The target is an ACB domain-containing protein.

Target sequence: MVSQEFEEKAKAVQNLPNKPSNDELLKLYSLYKQATVGDCNTERPTGLLQMKDKSKWDAWNKLKGLSPEDAEQQYIDLVNELSKKYASK

Starting binder sequence: SLLFEEESEAARAKLEREFREAVKVARRLRAEMKENPEKREELRKKVFEKLLRIDILMELAGFGGEASDTIDRLEAKYEAQ

A model of the two together, with the target as the first chain:
């Protein structure tokens, strides 16, 4: 069960003035999935035409073992870091 | 879910605009791949990077359904080239 702060930070990504890099976005995605679902519980996509799905799966699967609570906190921290990095206050 | 509904709607509109722009760029790069076979891997990587970015942003924003279908269709076309 995710906190209210996590939900607020998930929305905050939409408001970033500059867009994070793909590596940063994959980190956000993986932590989001680990926090909301837990350990990766699907098989790696094997379709010839699923490159983005493979990248997303690989990022999520690397977090196996990270508790949902720790993933939630890391997500919040990463959103705060990226907001600071890309903010033009 | 709390208090930033007005900001959320503006961010959603911006993200939808960015999605449409990313699709246009992907279509342009697909055409270039057909005309420049020697650049195919470079252009495929660029298409992949643009589609991955918007796919994640749309999923985190809660727009995963319709956007995801369009992205999958575009990706399949580029991989088939």
């Amino acid at each position: 069960m995710v906190s209210q702060e996590f939900e607020e930070k998930a929305k905050a990504v939409q408001n970033l003035p500059n867009k994070p890099s793909n590596d940063e976005l994959l980190k956000l995605y993986s932590l989001y999935k680990q926090a909301t679902v837990g350990d990766c519980n699907t098989e790696r996509p094997t379709g010839l035409l699923q490159m983005k799905d493979k990248s997303k799966w690989d990022a999520w699967n690397k977090l196996k073992g990270l508790s949902p609570e720790d993933a939630e906190q890391q997500y919040i921290d990463l959103v705060n870091e990226l907001s600071k990095k890309y903010a033009s206050k | 879910s709390l208090l930033f509904e007005e900001e959320s709607e503006a961010a959603r509109a911006k993200l939808e605009r960015e999605f449409r722009e990313a699709v246009k760029v992907a279509r342009r790069l697909r055409a270039e791949m057909k005309e420049n076979p020697e650049k195919r891997e470079e252009l495929r990587k660029k298409v992949f990077e643009k589609l991955l970015r918007i796919d994640i942003l749309m999923e985190l924003a809660g727009f995963g359904g319709e956007a995801s279908d369009t992205i999958d269709r575009l990706e399949a076309k580029y991989e088939a080239q």

Every structure and effect reported here is a computed prediction, not a measurement.

## Mutant 1

Do L to W at position 52 and E to A at position 75 strengthen the binder's hold on the target?

Prediction: No, binding stays roughly where it is. The tryptophan trades leucine's contact with target K56 for a hydrogen bond to target S55. The alanine gives up glutamate's salt bridge to target K52 and its hydrogen bonds to the target backbone. Gains and losses may cancel. The starting binder remains the working design.

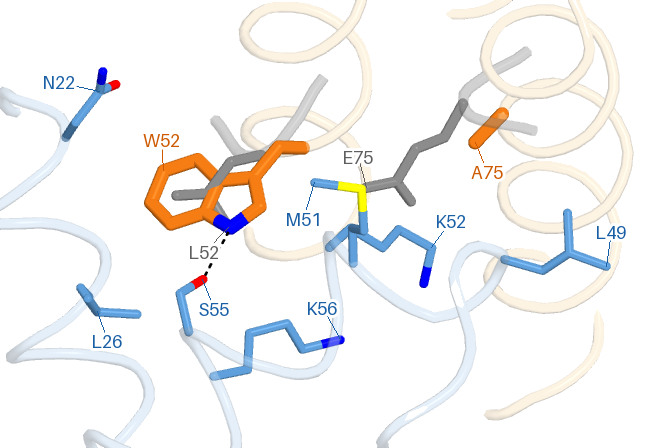
L to W at position 52 and E to A at position 75, with old side chains gray, new ones orange, and target residues including K52, S55 and K56 blue. Only one of the repeated predictions is pictured each time, with dashes for its possible hydrogen bonds; a bond that most other predictions lack is treated as absent in the text.

## Mutant 2

Suppose we introduce L to H at position 2 and E to Q at position 75. What happens to binding?

Prediction: Binding stays put. Position 2 makes no lasting target contact either way. Uncharged Q75 only grazes target M51 and K52, which suggests that glutamate's bonds there are dispensable. Neither replacement is kept.

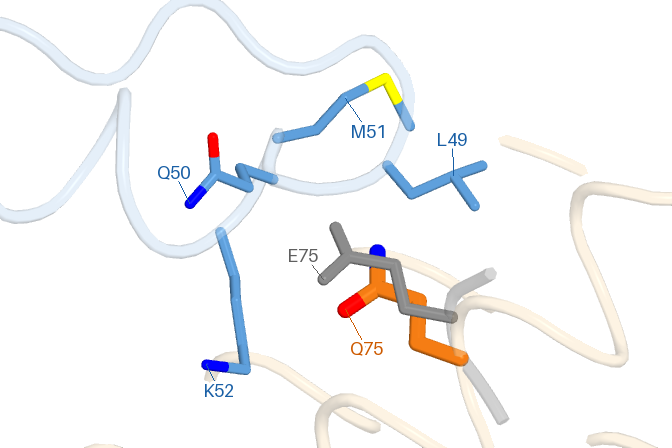
E to Q at position 75, beside target M51 and K52.

## Mutant 3

Do S to H at position 8, R to F at position 53, E to I at position 59 and E to F at position 79 cost any binding?

Prediction: No, binding holds. F53 still lies against target K19 and L25, and I59 still meets target Y29, though the salt bridge to target K56 disappears. H8 and F79 make little or no contact. Preserved packing may explain the tolerance. The working design is unchanged.

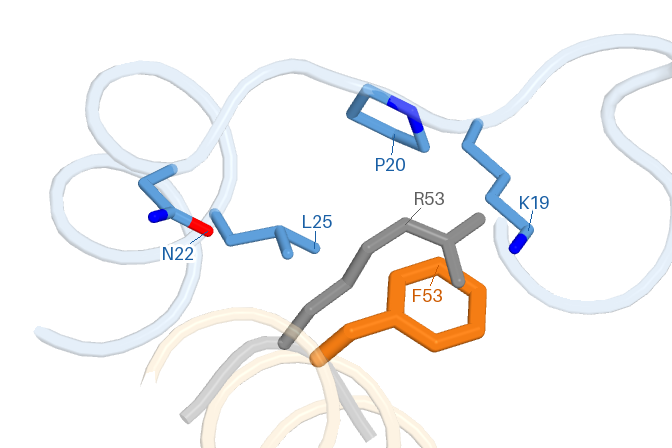
R to F at position 53, near target K19 and L25.

## Mutant 4

Would a mutant with F to Q at position 48 and I to F at position 56 outcompete the working design?

Prediction: No, it would plausibly lose by a wide margin. In the working design, F48 rests on target M51 and K52, and I56 on target L25, L26 and Y29. The mutant cannot be placed reliably. Polar glutamine may spoil the first patch, or phenylalanine may crowd the second. Both are dropped.

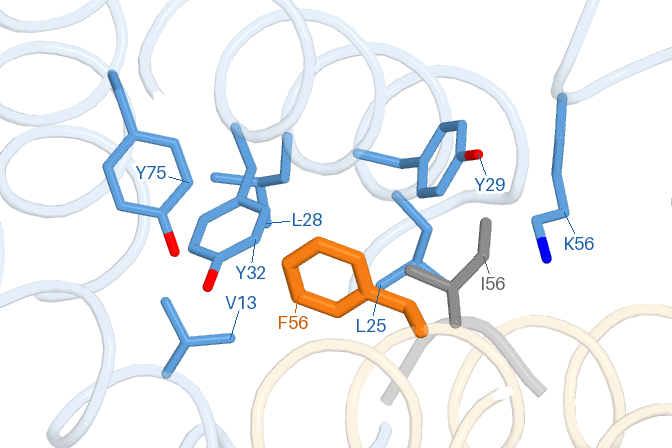
I to F at position 56, with target L25, L28 and Y29.

## Mutant 5

Could S to D at position 1, R to Y at position 12, E to L at position 49 and D to W at position 55 boost affinity?

Prediction: No, they likely reduce binding sharply, and no trustworthy bound arrangement emerges. Beforehand, positions 1 and 12 have no stable contacts, E49 makes a backbone hydrogen bond with target N22, and D55 pairs with target K56. Bulky tryptophan may not fit there, but its effect is not isolated. Nothing is kept.

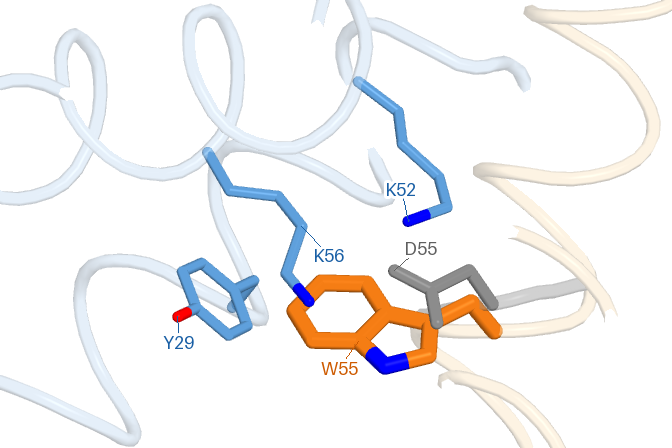
D to W at position 55, overlaid on the earlier design's pose near target Y29, K52 and K56.

## Mutant 6

Do K to R at position 14, D to A at position 55, G to A at position 64 and S to E at position 68 tighten the binder's grip?

Prediction: No, binding is about the same. R14 gains a hydrogen bond to the backbone of target Q14. A55 still touches target K52, losing both the salt bridge to target K56 and a possible repulsion from target D53, which may offset each other. A64 and E68 add little contact. The working design stands.

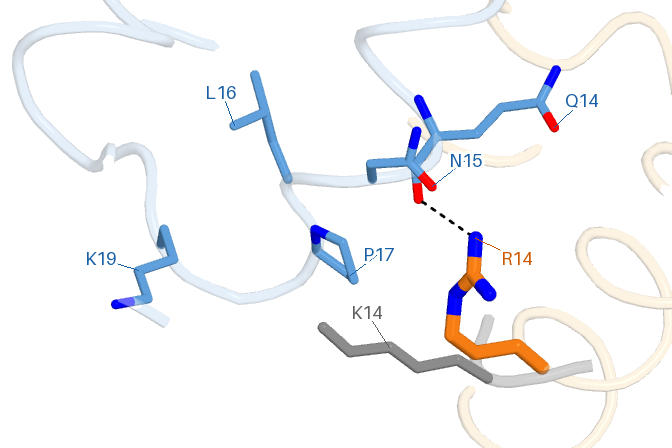
K to R at position 14, near target Q14 and K19.

## Mutant 7

What happens to binding with E to Y at position 75 and E to L at position 79?

Prediction: Binding stays put. Y75 exchanges glutamate's polar bonds for packing against target L49, which position 79 now leaves. Elsewhere, binder L15 reaches target Q14 while binder I56 loses target Y29. This looks like an even trade, and it is not carried forward.

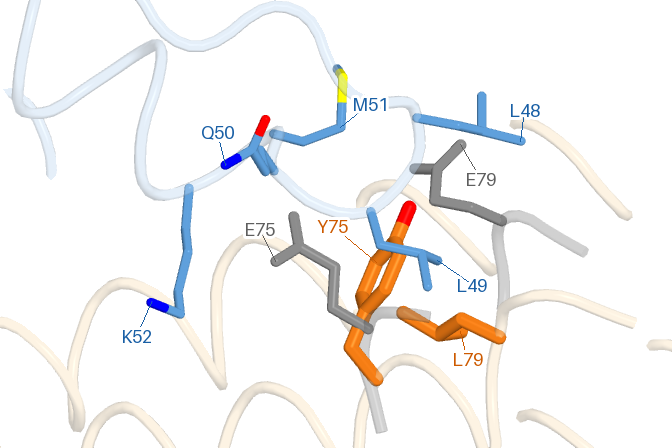
E to Y at position 75 and E to L at position 79, around target L49, M51 and K52.

## Mutant 8

Do L to Y at position 3 and A to T at position 61 cost us anything?

Prediction: No, binding holds. Position 3 stays off the interface. Alanine at 61 brushes target Q14, and threonine also brushes target A10 and K11, while binder L60 picks up target L28. These additions seem too light to matter, and neither replacement is adopted.

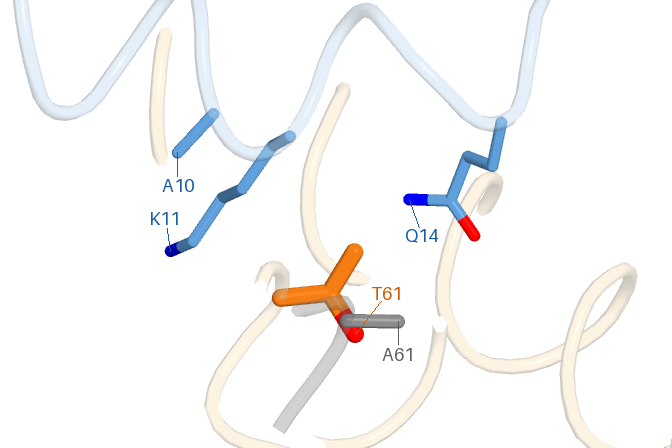
A to T at position 61, beside target A10, K11 and Q14.

## Mutant 9

Would a mutant with A to I at position 11 and E to M at position 79 outcompete the working design?

Prediction: Yes, plausibly it would. Alanine reaches only target Q14, whereas the larger isoleucine also meets target K11. Position 79 moves from target L49 to target M51, and binder L57 gains a backbone hydrogen bond with target Q14. Added nonpolar packing at either site could be responsible. Both replacements enter the working design.

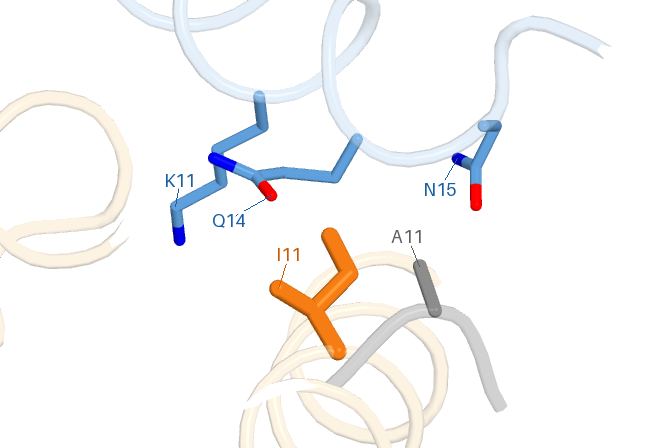
A to I at position 11, with target K11, Q14 and N15.

## Mutant 10

Could L to N at position 2 and L to E at position 3 raise affinity?

Prediction: No, binding likely stays level. Neither position at the start of the first helix engages the target before or after, which probably explains why polar side chains are tolerated. The leucines stay.

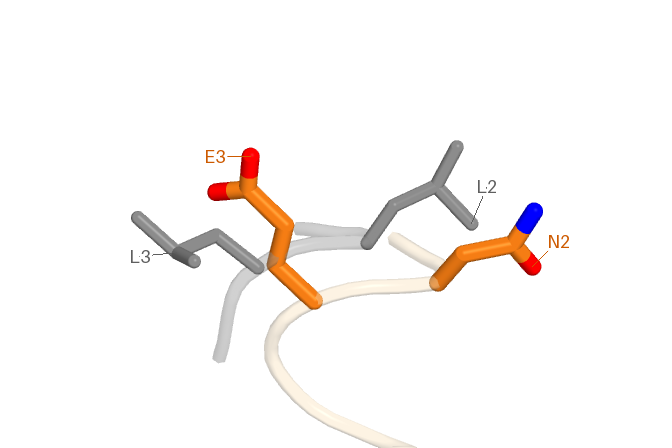
L to N at position 2 and L to E at position 3, with no target residue near enough to draw.

## Mutant 11

Do L to N at position 2 and F to S at position 4 strengthen the binder's hold?

Prediction: No, binding hardly moves. Position 2 again finds no partner. Serine loses the phenylalanine ring's contact with target K11, apparently at little cost in this setting. The working design keeps L2 and F4.

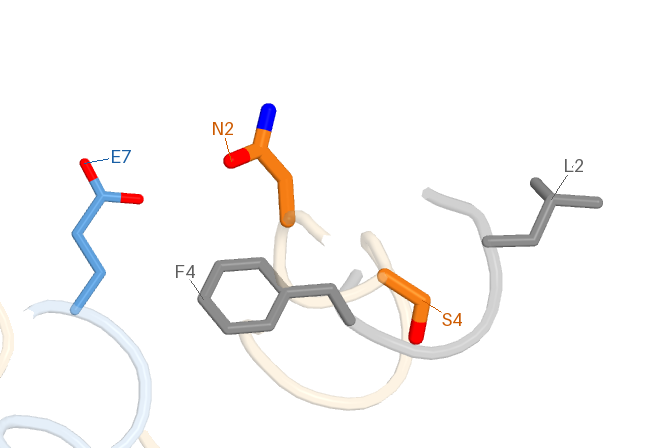
L to N at position 2 and F to S at position 4 near target E7, with the old binder overlaid on the new pose.

## Mutant 12

Suppose we combine I to E at position 11, D to P at position 55, E to R at position 59 and I to L at position 71. What happens?

Prediction: Binding decreases greatly, leaving no dependable model of the complex. In the working design, D55 and E59 both form salt bridges with target K56, I11 lies against target K11 and Q14, and I71 against target K52. Proline could disrupt the second helix, arginine could repel the target's lysines, and glutamate could weaken packing at 11. These causes cannot be separated, and the mutant is discarded.

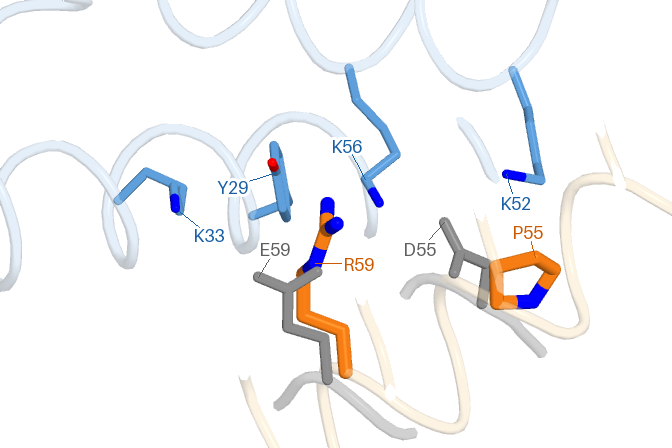
D to P at position 55 and E to R at position 59, overlaid on the earlier design's pose near target K33, K52 and K56.

## Mutant 13

Do F to M at position 48 and I to F at position 56 cost any binding?

Prediction: Yes, a great deal is lost. The original residues cover target M51 and the patch around target L25, and the mutant's placement is too uncertain to compare. Position 48 stays nonpolar this time, so suspicion falls on F56, shared with mutant 4. Both mutants also remove the F48 ring, however. Neither replacement is kept.

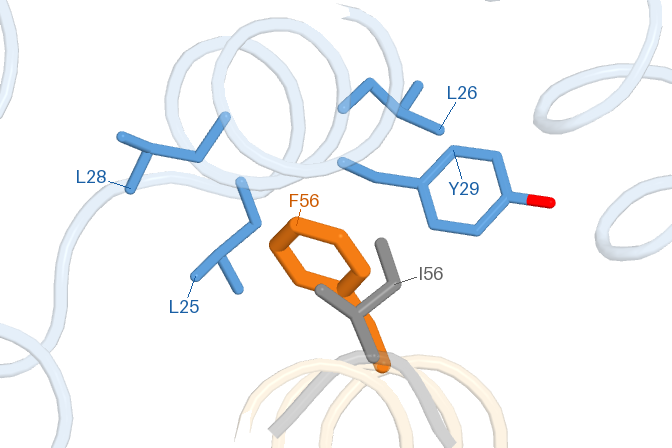
I to F at position 56, with target L25, L26, L28 and Y29.

## Mutant 14

Would F to S at position 4, V to L at position 25, I to L at position 71 and L to I at position 74 let a mutant outcompete the working design?

Prediction: Plausibly not; they look evenly matched. S4 again loses target K11, and L71 only skims target K52, where isoleucine sits more closely. Binder positions 25 and 74 remain outside the interface. The weakened contacts seem peripheral, and the working design stands.

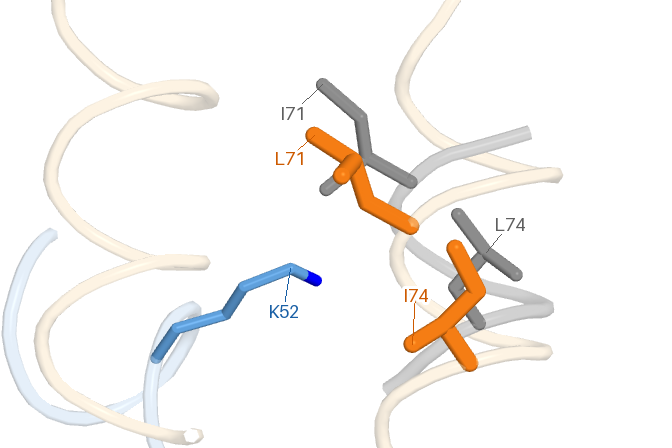
I to L at position 71 and L to I at position 74, with target K52.

## Mutant 15

Could L to V at position 51 and G to A at position 65 boost affinity?

Prediction: Yes, they likely boost binding. Leucine only grazes target K52, whereas valine settles against it, although binder A76 loses target L49. Position 65 makes no stable contact, but alanine generally favors a helix more than glycine does and may steady the third one. Either could help, and both join the working design.

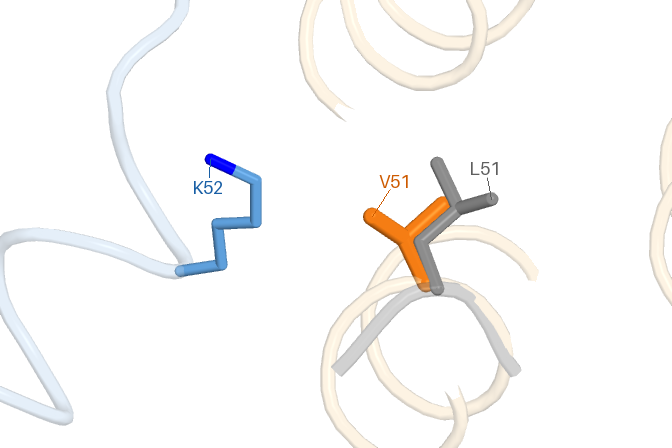
L to V at position 51, beside target K52.

## Mutant 16

Do N to H at position 36, K to I at position 46, D to S at position 55 and L to M at position 60 strengthen the binder's hold?

Prediction: Yes, binding strengthens. S55 swaps the salt bridge to target K56 for a hydrogen bond and removes a negative charge near target D53. M60 keeps target L28 and Y32 but loses Y75, while positions 36 and 46 stay out of contact. Binder I56 gains target K56 and binder E59 a hydrogen bond to target Y29, though binder L15 and M79 lose contacts. The second helix may sit better overall. All four replacements are carried forward.

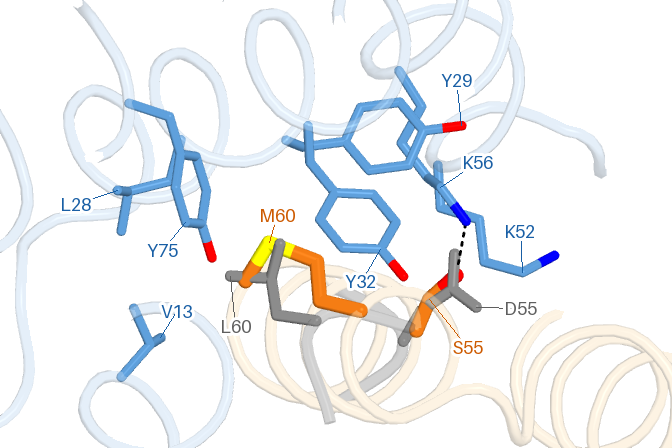
L to M at position 60 and D to S at position 55, with target L28, Y32, K52 and K56.

## Mutant 17

What happens to binding with F to S at position 4 and E to D at position 66?

Prediction: Binding decreases. S4 loses target K11, but mutants 11 and 14 tolerate that, and position 66 has no steady partner, so the contacts alone do not explain the drop. Aspartate may weaken the third helix, or F4 may matter more now. Both replacements are dropped.

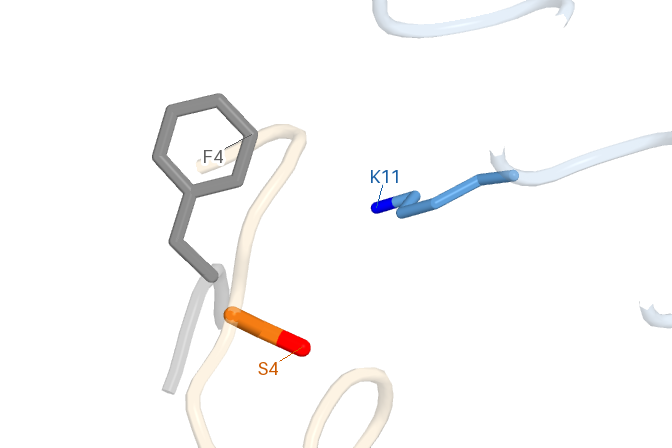
F to S at position 4, beside target K11.

## What this target wants

Mutant 16 is the best design overall, predicted to bind far better than the start. It combines the replacements of mutants 9, 15 and 16.

Final binder sequence: SLLFEEESEAIRAKLEREFREAVKVARRLRAEMKEHPEKREELRKIVFEKVLRISILMEMAGFGAEASDTIDRLEAKYMAQ

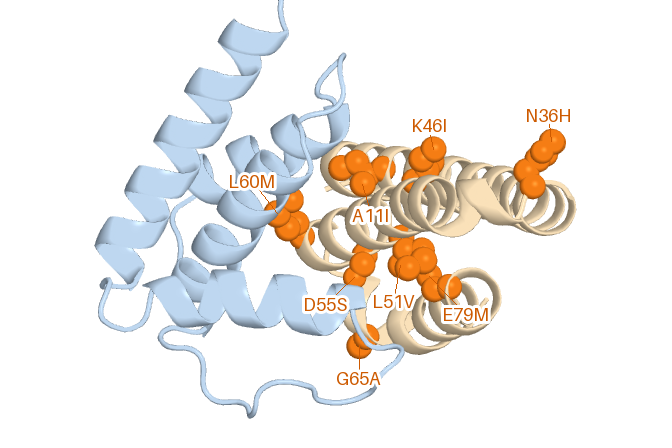
The final complex, with the target pale blue, the binder pale orange, and side chains that differ from the start as orange spheres.

The predictions favor a nonpolar face on the binder's second helix. F48 and V51 lie against target K52, whose long hydrocarbon stem offers a packing surface, while L52, I56 and M60 together cover target L25, L26, L28, Y29 and Y32. On the first helix, nonpolar F4 and I11 extend the interface to target K11.

Around this face, the favored design meets target lysines with acidic or small polar side chains. Binder E18 pairs with target K19, E59 with target K33 and K56, and D72 and E75 with target K52, although E75 appears replaceable and position 59 tolerates isoleucine. At position 55, a small neutral hydrogen-bonding residue seems to suit the mixed charges of target D53 and K56.

The predictions argue against replacing F48 and I56 together, particularly with phenylalanine at 56. Tryptophan or proline at 55 and arginine at 59 also look risky, though each appears only alongside other replacements. Changes at binder positions 2 and 3 are expected to offer little.